Client: Which surface of AriR, the two-component-system connector protein of Enterobacteriaceae, does this nanobody cover?

Target sequence: MQTQPIIASLSDKTLENFFSRSGEAMAEEAKLLGDVAQEMLAVGMPLTNKNLIICLIKSLDCAEGVVQADIIRKTLEIVVSHTSDDF

Starting nanobody: QVQLQESGGGLVQAGGSLRLSCAASGNISNILNMGWYRQAPGKEREFVAGIFLSGNTKYADSVKGRFTISRDNAKNTVYLQMNSLKPEDTAVYYCAVKRVDEDSPDGLEDYWGQGTQVTVSS

Here is the predicted structure of the unmutated complex.
């Protein structure tokens, strides 16, 4: 799997570890998260799990079609799971 | 705020079945996952089953194969079908919802129901 370099700059290293272990299975989700993180950097927003969740929710509201929405939902699930220990 | 209404608990013989329901109301936009926890007397609350926004499910090892979680998105209601019940399943079952909350430190807020008693007799 190609890991987006900006994912390594996130304050939460568990996300980087997850995507490193996931291989190609989560390639679209890793790309989306990287793209969101780069946009956050461009506007000076801190790269935190909180901000990633907020931005992903906004992206889901604007999703074009079922396939894009599914990728965003799965990406959001991954970030939330690494923000909370249980569920 | 989110209000959670649980139902379906009760007394059942070992080997029997129960179906729990949890309806979410109030500010239900941006609910990210819904699930069930349980707490037996003198024990810590433990995760039972959950369902993500994606539709993926997760189960505690102790209930896999016996319990099934499902969701009705139109009603914002989650169900827990409990089959092959054992005395060890006796507990108060709590519905839980995780919602986006921009004011919280991690962007998330947990909401809990009042709990419903499940008692499995020998």
């Amino acid at each position: 799997m190609q890991t987006q370099p900006i994912i390594a700059s996130l304050s939460d290293k568990t996300l980087e570890n997850f995507f490193s272990r996931s291989g190609e299975a989560m390639a679209e989700e890793a790309k989306l998260l990287g793209d969101v993180a780069q946009e956050m950097l461009a506007v000076g927003m801190p790269l935190t799990n909180k901000n990633l969740i907020i931005c992903l929710i906004k992206s889901l509201d604007c999703a074009e079609g079922v396939v894009q929405a599914d990728i965003i939902r799965k990406t959001l699930e991954i970030v939330v799971s690494h923000t909370s220990d249980d569920f | 705020q989110v209000q959670l209404q649980e139902s379906g608990g009760g007394l059942v013989q070992a080997g029997g079945s129960l179906r729990l329901s949890c309806a979410a109301s109030g500010n239900i936009s941006n609910i990210l996952n819904m699930g069930w926890y349980r707490q037996a007397p003198g024990k810590e609350r433990e995760f039972v089953a959950g369902i993500f926004l994606s539709g993926n499910t997760k189960y505690a090892d102790s209930v896999k194969g016996r319990f099934t979680i499902s969701r009705d998105n139109a009603k914002n209601t989650v169900y827990l079908q409990m089959n092959s019940l054992k005395p060890e399943d006796t507990a108060v079952y709590y519905c839980a919802v995780k919602r986006v909350d921009e004011d919280s430190p991690d962007g998330l807020e947990d909401y809990w129901g009042q709990g419903t008693q499940v008692t499995v007799s020998s």

Consultant: It covers a helical face running from target Lys50 and Ile57 across to Glu77 and Val80, plus the tail ending in Asp86 and Phe87. Numbering is sequential along each chain and follows no antibody scheme. Every structure here, and every gain, loss or lack of change, is computed rather than measured.

Client: What does Asn33→Leu in CDR1 do?

Consultant: The variant is predicted to bind much more weakly. Asn33 rests against target Phe87, and with leucine no reliable complex emerges. Leucine is similar in size but lacks the amide, so polarity may matter here.

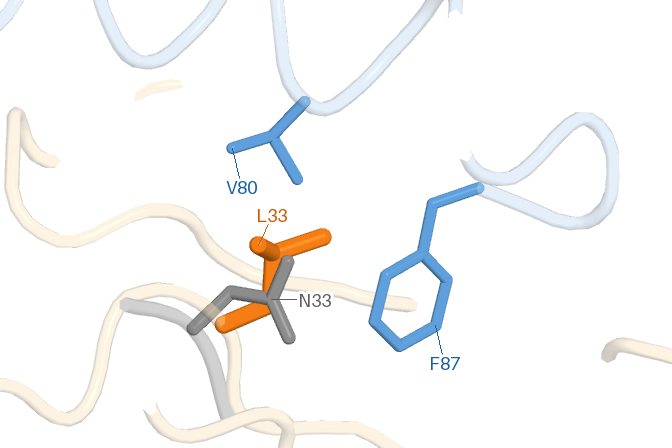
Asn33→Leu near target Val80 and Phe87, with the old side chain gray, the new one orange and target residues blue. Throughout, dashed lines are the polar contacts of just the one model drawn; the text goes by what most predictions agree on, which may be fewer bonds.

Client: And Ser104→Lys with Asp106→Phe in CDR3?

Consultant: The pair ranks far lower. Ser104 has a backbone hydrogen bond with target Lys50, while Asp106 only grazes the target. The variant cannot be placed with confidence. Adding a positive charge and removing a negative one near that lysine may be unfavorable, though neither substitution is isolated.

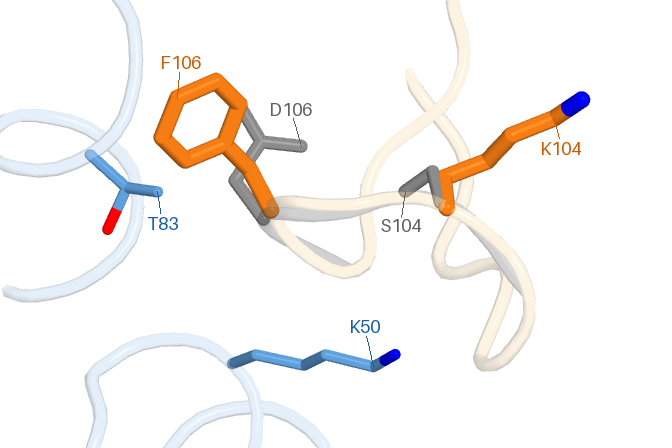
Ser104→Lys and Asp106→Phe with target Lys50 and Thr83.

Client: What about Gly107→Asp in the same loop?

Consultant: It outperforms the start in silico and becomes the working design. Glycine brushes target Lys50, and aspartate lightly touches both Lys50 and Thr83. Binder Leu32 gains packing against target Ile53, Ile57 and Val80, while binder Leu53, Val100 and Glu102 lose contacts. Attraction to the lysine or the shifted packing could explain the gain.

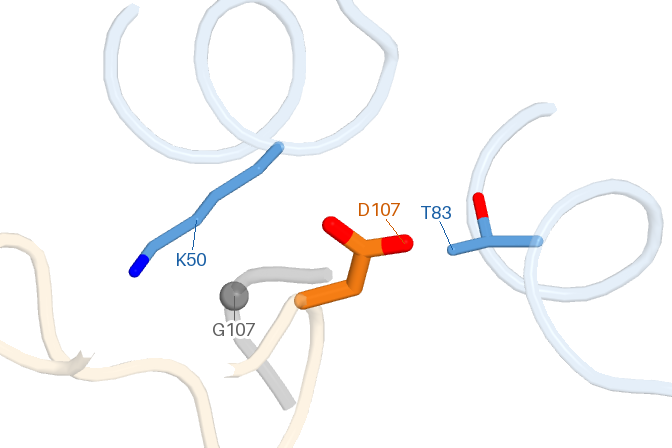
Gly107→Asp with target Lys50 and Thr83.

Client: How do Leu32→Trp and Leu108→Met fare together?

Consultant: The modelled interaction gets much weaker, and the nanobody sits differently. Binder residue 32 leaves target Ile53, Ile57 and Val80 for Glu39, Met40, Val43 and Cys55. In CDR3, residue 108 moves from target Thr83 to Lys58. Tryptophan may be too bulky for the original site, but methionine could also contribute.

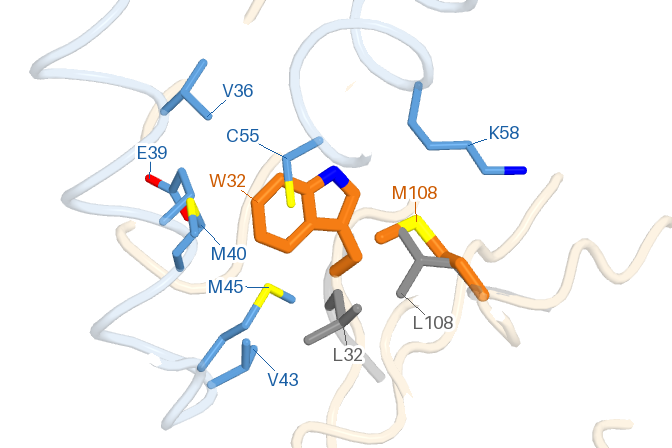
Leu32→Trp and Leu108→Met, with the old binder laid onto the new pose, near target Glu39, Met40, Val43, Cys55 and Lys58.

Client: What of Gly50→Arg with Leu53→Phe in CDR2?

Consultant: They are predicted to be severely damaging. Binder Gly50 skims target Phe87, and binder Leu53 skims target Arg73 and Leu76. With both enlarged, there is no convincing placement, perhaps because one or both lack room.

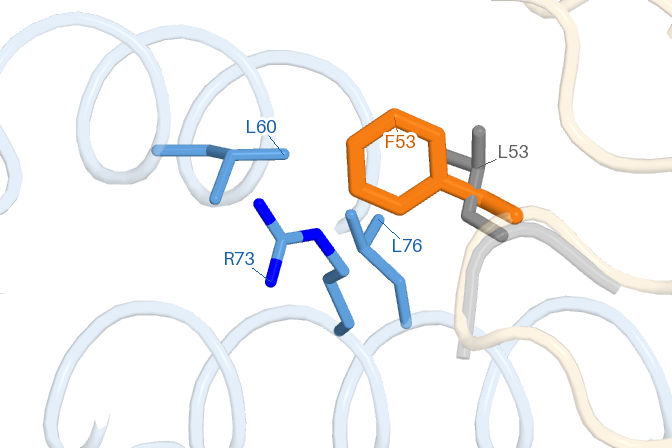
Leu53→Phe, with the variant laid onto the earlier pose, near target Leu60, Arg73 and Leu76.

Client: And Asn30→Tyr in CDR1 with Lys98→Arg in CDR3?

Consultant: This variant ranks far lower. Asn30 lies against target Ile57, while Lys98 forms a hydrogen bond to target Ser84 and a salt bridge to Asp86. Afterwards the binding mode is uncertain. Arginine keeps the charge but changes its geometry, and tyrosine adds bulk, so either could be responsible.

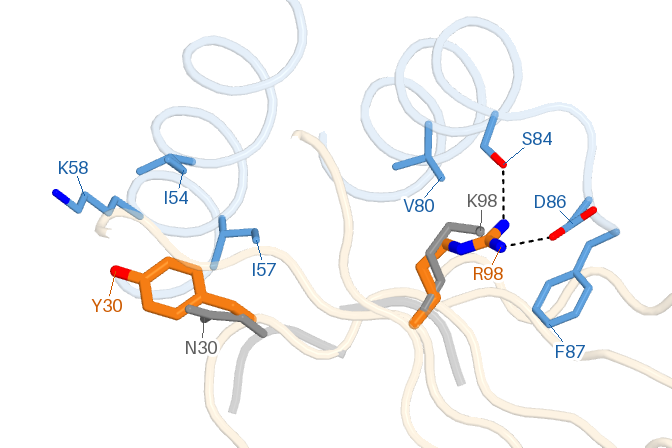
Asn30→Tyr and Lys98→Arg with target residues including Ile57, Ser84 and Asp86.

Client: What happens with Asn30→Gly and, in CDR2, Phe52→Lys?

Consultant: Predicted binding is much weaker, with no dependable pose. Glycine removes the side chain beside target Ile57, and lysine replaces a ring lying against target Glu77 and Phe87. Any attraction between lysine and that glutamate seems insufficient to rescue the pair.

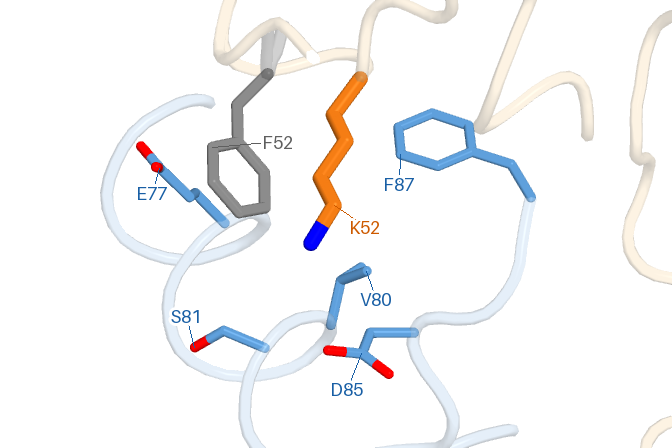
Phe52→Lys with target residues including Glu77, Val80 and Phe87.

Client: How about Asn33→Met with Phe52→Ile?

Consultant: It underperforms badly in silico. In the working design, Asn33 both touches target Phe87 and hydrogen-bonds to its backbone, and Phe52 meets the same residue. The variant has no trustworthy fit. Methionine cannot donate that bond and isoleucine has no flat ring, and either loss may matter.

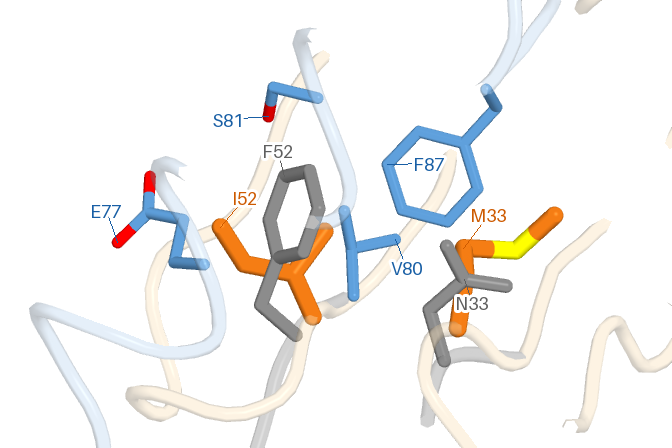
Asn33→Met and Phe52→Ile, with the variant laid onto the earlier pose, near target Glu77, Val80, Ser81 and Phe87.

Client: And Asn33→Pro with Asp106→Gln?

Consultant: The modelled interaction gets far weaker. Asn33 bonds to the backbone of target Phe87, and Asp106 has a backbone hydrogen bond with target Lys50, but their replacements cannot be reliably located. Proline lacks a hydrogen-bond donor and constrains the loop, a plausible cause, although glutamine may share the blame.

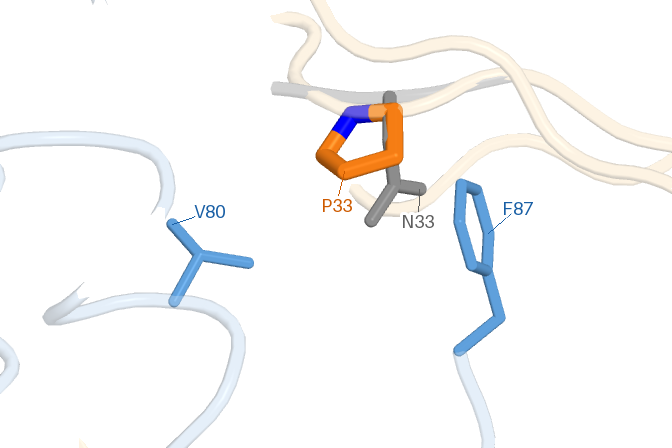
Asn33→Pro, with the variant laid onto the earlier pose, near target Val80 and Phe87.

Client: What does Phe52→His do?

Consultant: It is predicted to bind more tightly, so His52 joins Asp107 in the working design. Histidine keeps the contacts with target Glu77 and Phe87. Binder Leu53 regains target Arg73, and binder Lys98 adds packing against target Asp86 and Phe87. A polar ring may suit a place between an acid and an aromatic, whereas lysine and isoleucine offer no ring.

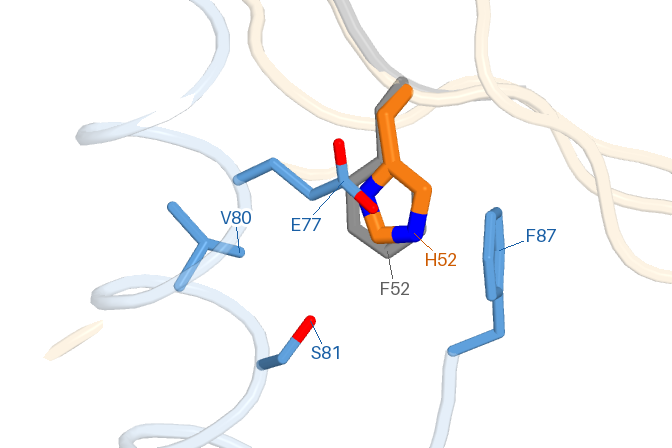
Phe52→His with target Glu77, Val80, Ser81 and Phe87.

Client: What about Asp106→Ser with Asp107→Gly?

Consultant: The pair is predicted to be tolerated, ranking about level, and the working design stays. Residue 106 loses its backbone bond with target Lys50, and residue 107 its packing against target Thr83. Binder Leu32 also loses its hydrophobic contacts. In apparent compensation, binder Ser54, Val100 and Glu102 pick up target Lys74, Ile57 and Lys50, respectively.

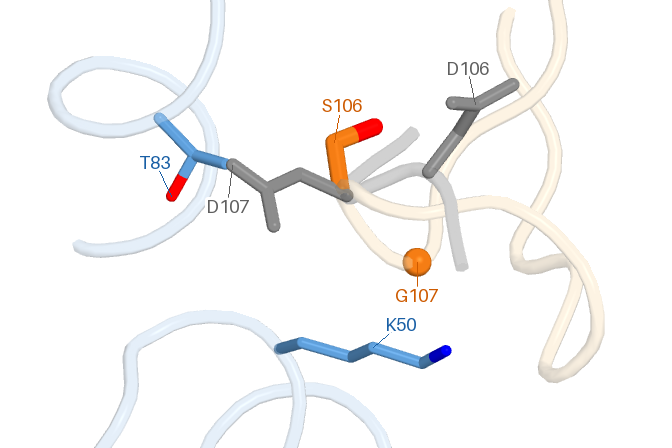
Asp106→Ser and Asp107→Gly with target Lys50 and Thr83.

Client: And Asn30→Asp?

Consultant: It ranks far lower. Asparagine sits against target Ile57, and the aspartate variant gives no credible complex. Their shapes are nearly the same, so the added charge is the likely difficulty in this background.

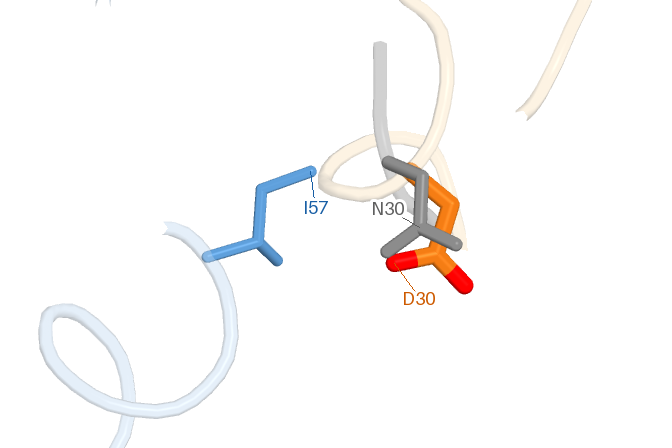
Asn30→Asp with target Ile57.

Client: What if Asn30→Asp comes with Asp107→Gly?

Consultant: That combination is predicted to be advantageous and becomes the working design, retaining His52. Asp30 keeps the contact with target Ile57 despite the like charge of target Asp61 nearby. Gly107 gives up target Thr83 and just grazes Lys50. Binder Leu32 shifts from target Ile53, Ile57 and Val80 to Leu76, while binder Val100 gains target Ile57 and binder Ser54 gains target Lys74.

Only residue 107 separates this from the previous variant, so the effect of Asp30 depends on its background. Glycine may let CDR3 settle differently or offset the added charge.

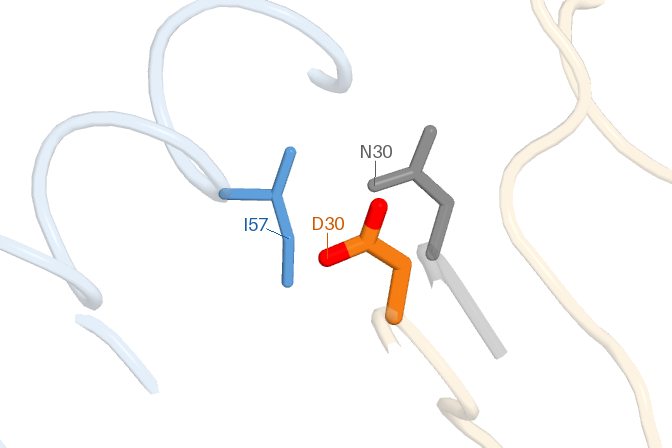
Asn30→Asp in the paired variant, with target Ile57.

Client: How does Gly50→Asn fare?

Consultant: It underperforms by a wide margin in silico. Asparagine packs against target Phe87, which glycine hardly reaches. That ring gains contacts with binder Tyr37, Ala96 and Lys98 but loses binder His52 and Lys58. A side chain here seems to displace it from a better seat, consistent with the earlier arginine variant.

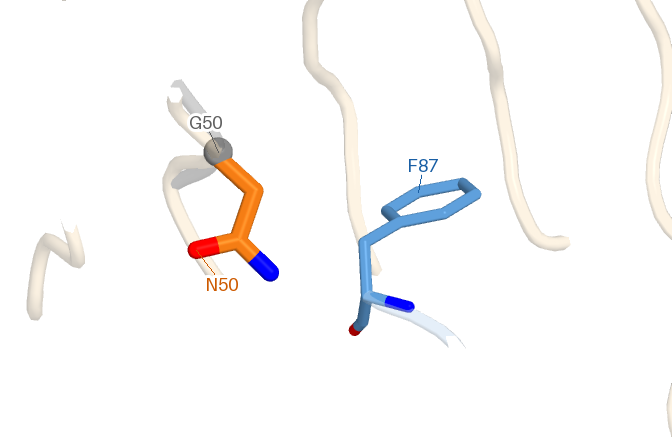
Gly50→Asn with target Phe87.

Client: And Lys58→Phe in the binder's CDR2?

Consultant: The variant is predicted to bind far more weakly. The lysine lies against target Phe87, and phenylalanine leaves the complex poorly defined. A rigid ring may not fit where a flexible chain does, or the lost charge may matter.

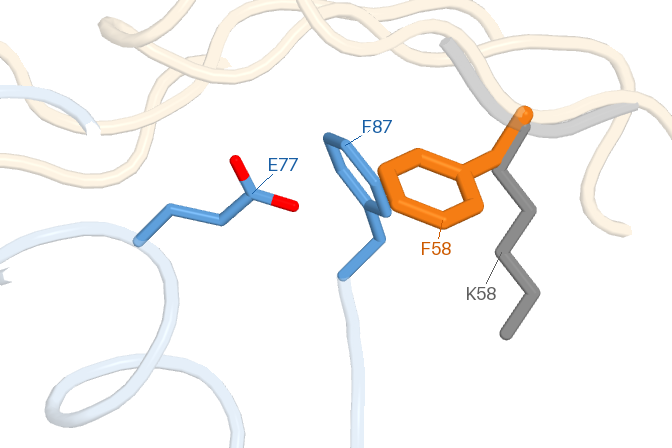
Binder Lys58→Phe, with the variant laid onto the earlier pose, near target Glu77 and Phe87.

Client: What about Leu32→Thr with Asp103→Asn?

Consultant: Together they rank much lower. Leu32 contacts target Leu76, while Asp103 in CDR3 only brushes target Lys50. No reliable arrangement emerges for the variant. Shortening a hydrophobic contact is a plausible cause, but the two effects cannot be separated.

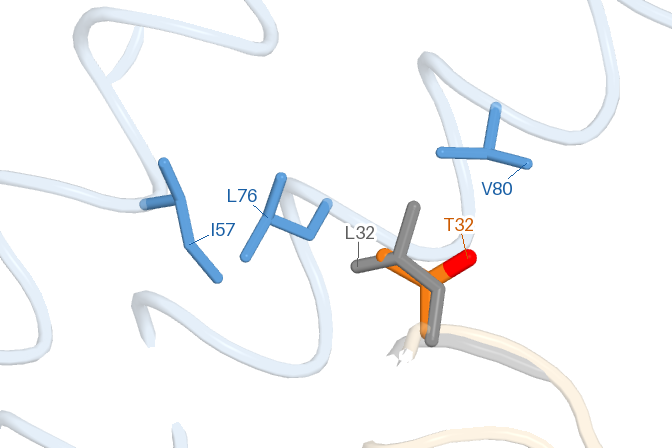
Leu32→Thr, with the variant laid onto the earlier pose, near target Ile57, Leu76 and Val80.

Client: And Ser54→Thr in CDR2?

Consultant: It is predicted to be highly damaging. Serine nestles against target Arg73, Lys74 and Glu77 and hydrogen-bonds to the glutamate. Threonine keeps a hydroxyl yet yields no convincing pose, suggesting that its extra methyl group does not fit.

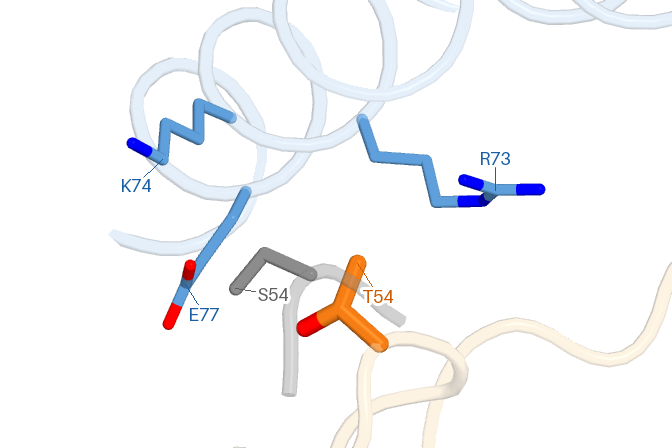
Ser54→Thr with target Arg73, Lys74 and Glu77.

Client: Which design is best overall?

Consultant: The one carrying Asn30→Asp and Phe52→His, with residue 107 back to glycine. It is predicted to bind much more tightly than the start.

Final sequence: QVQLQESGGGLVQAGGSLRLSCAASGNISDILNMGWYRQAPGKEREFVAGIHLSGNTKYADSVKGRFTISRDNAKNTVYLQMNSLKPEDTAVYYCAVKRVDEDSPDGLEDYWGQGTQVTVSS

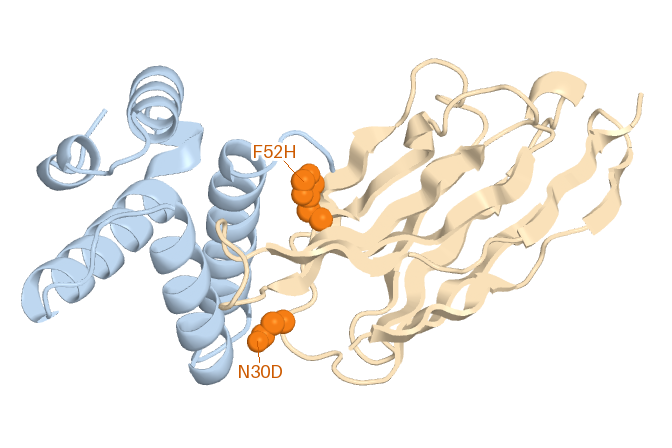
The final complex, with the target pale blue, the binder pale orange and the side chains changed by Asn30→Asp and Phe52→His as orange spheres.

Client: So what does this target want from a binder?

Consultant: The predictions favor a cradle for target Phe87 made of binder Asn33, Phe47, His52 and Lys58, with Gly50 leaving room. An amide seems preferred at 33 and a polar ring at 52. Small polar side chains, binder Ser54 and Asn56, hydrogen-bond to target Glu77, and the positive binder Lys98 engages target Ser84 and Asp86. Along the helices, the aliphatic binder residues Leu32, Val100 and Leu108 cover target Ile53, Ile57, Leu76 and Val80, while CDR3 makes backbone hydrogen bonds with target Lys50. Several of these roles rest on modelled contacts alone.

In the binder, the predictions argue against extra bulk at 50 or 54, hydrophobic replacements at 33 and phenylalanine at 58. They also favor judging positions 30 and 107 together: an aspartate at either can be accommodated, but aspartates at both are best avoided.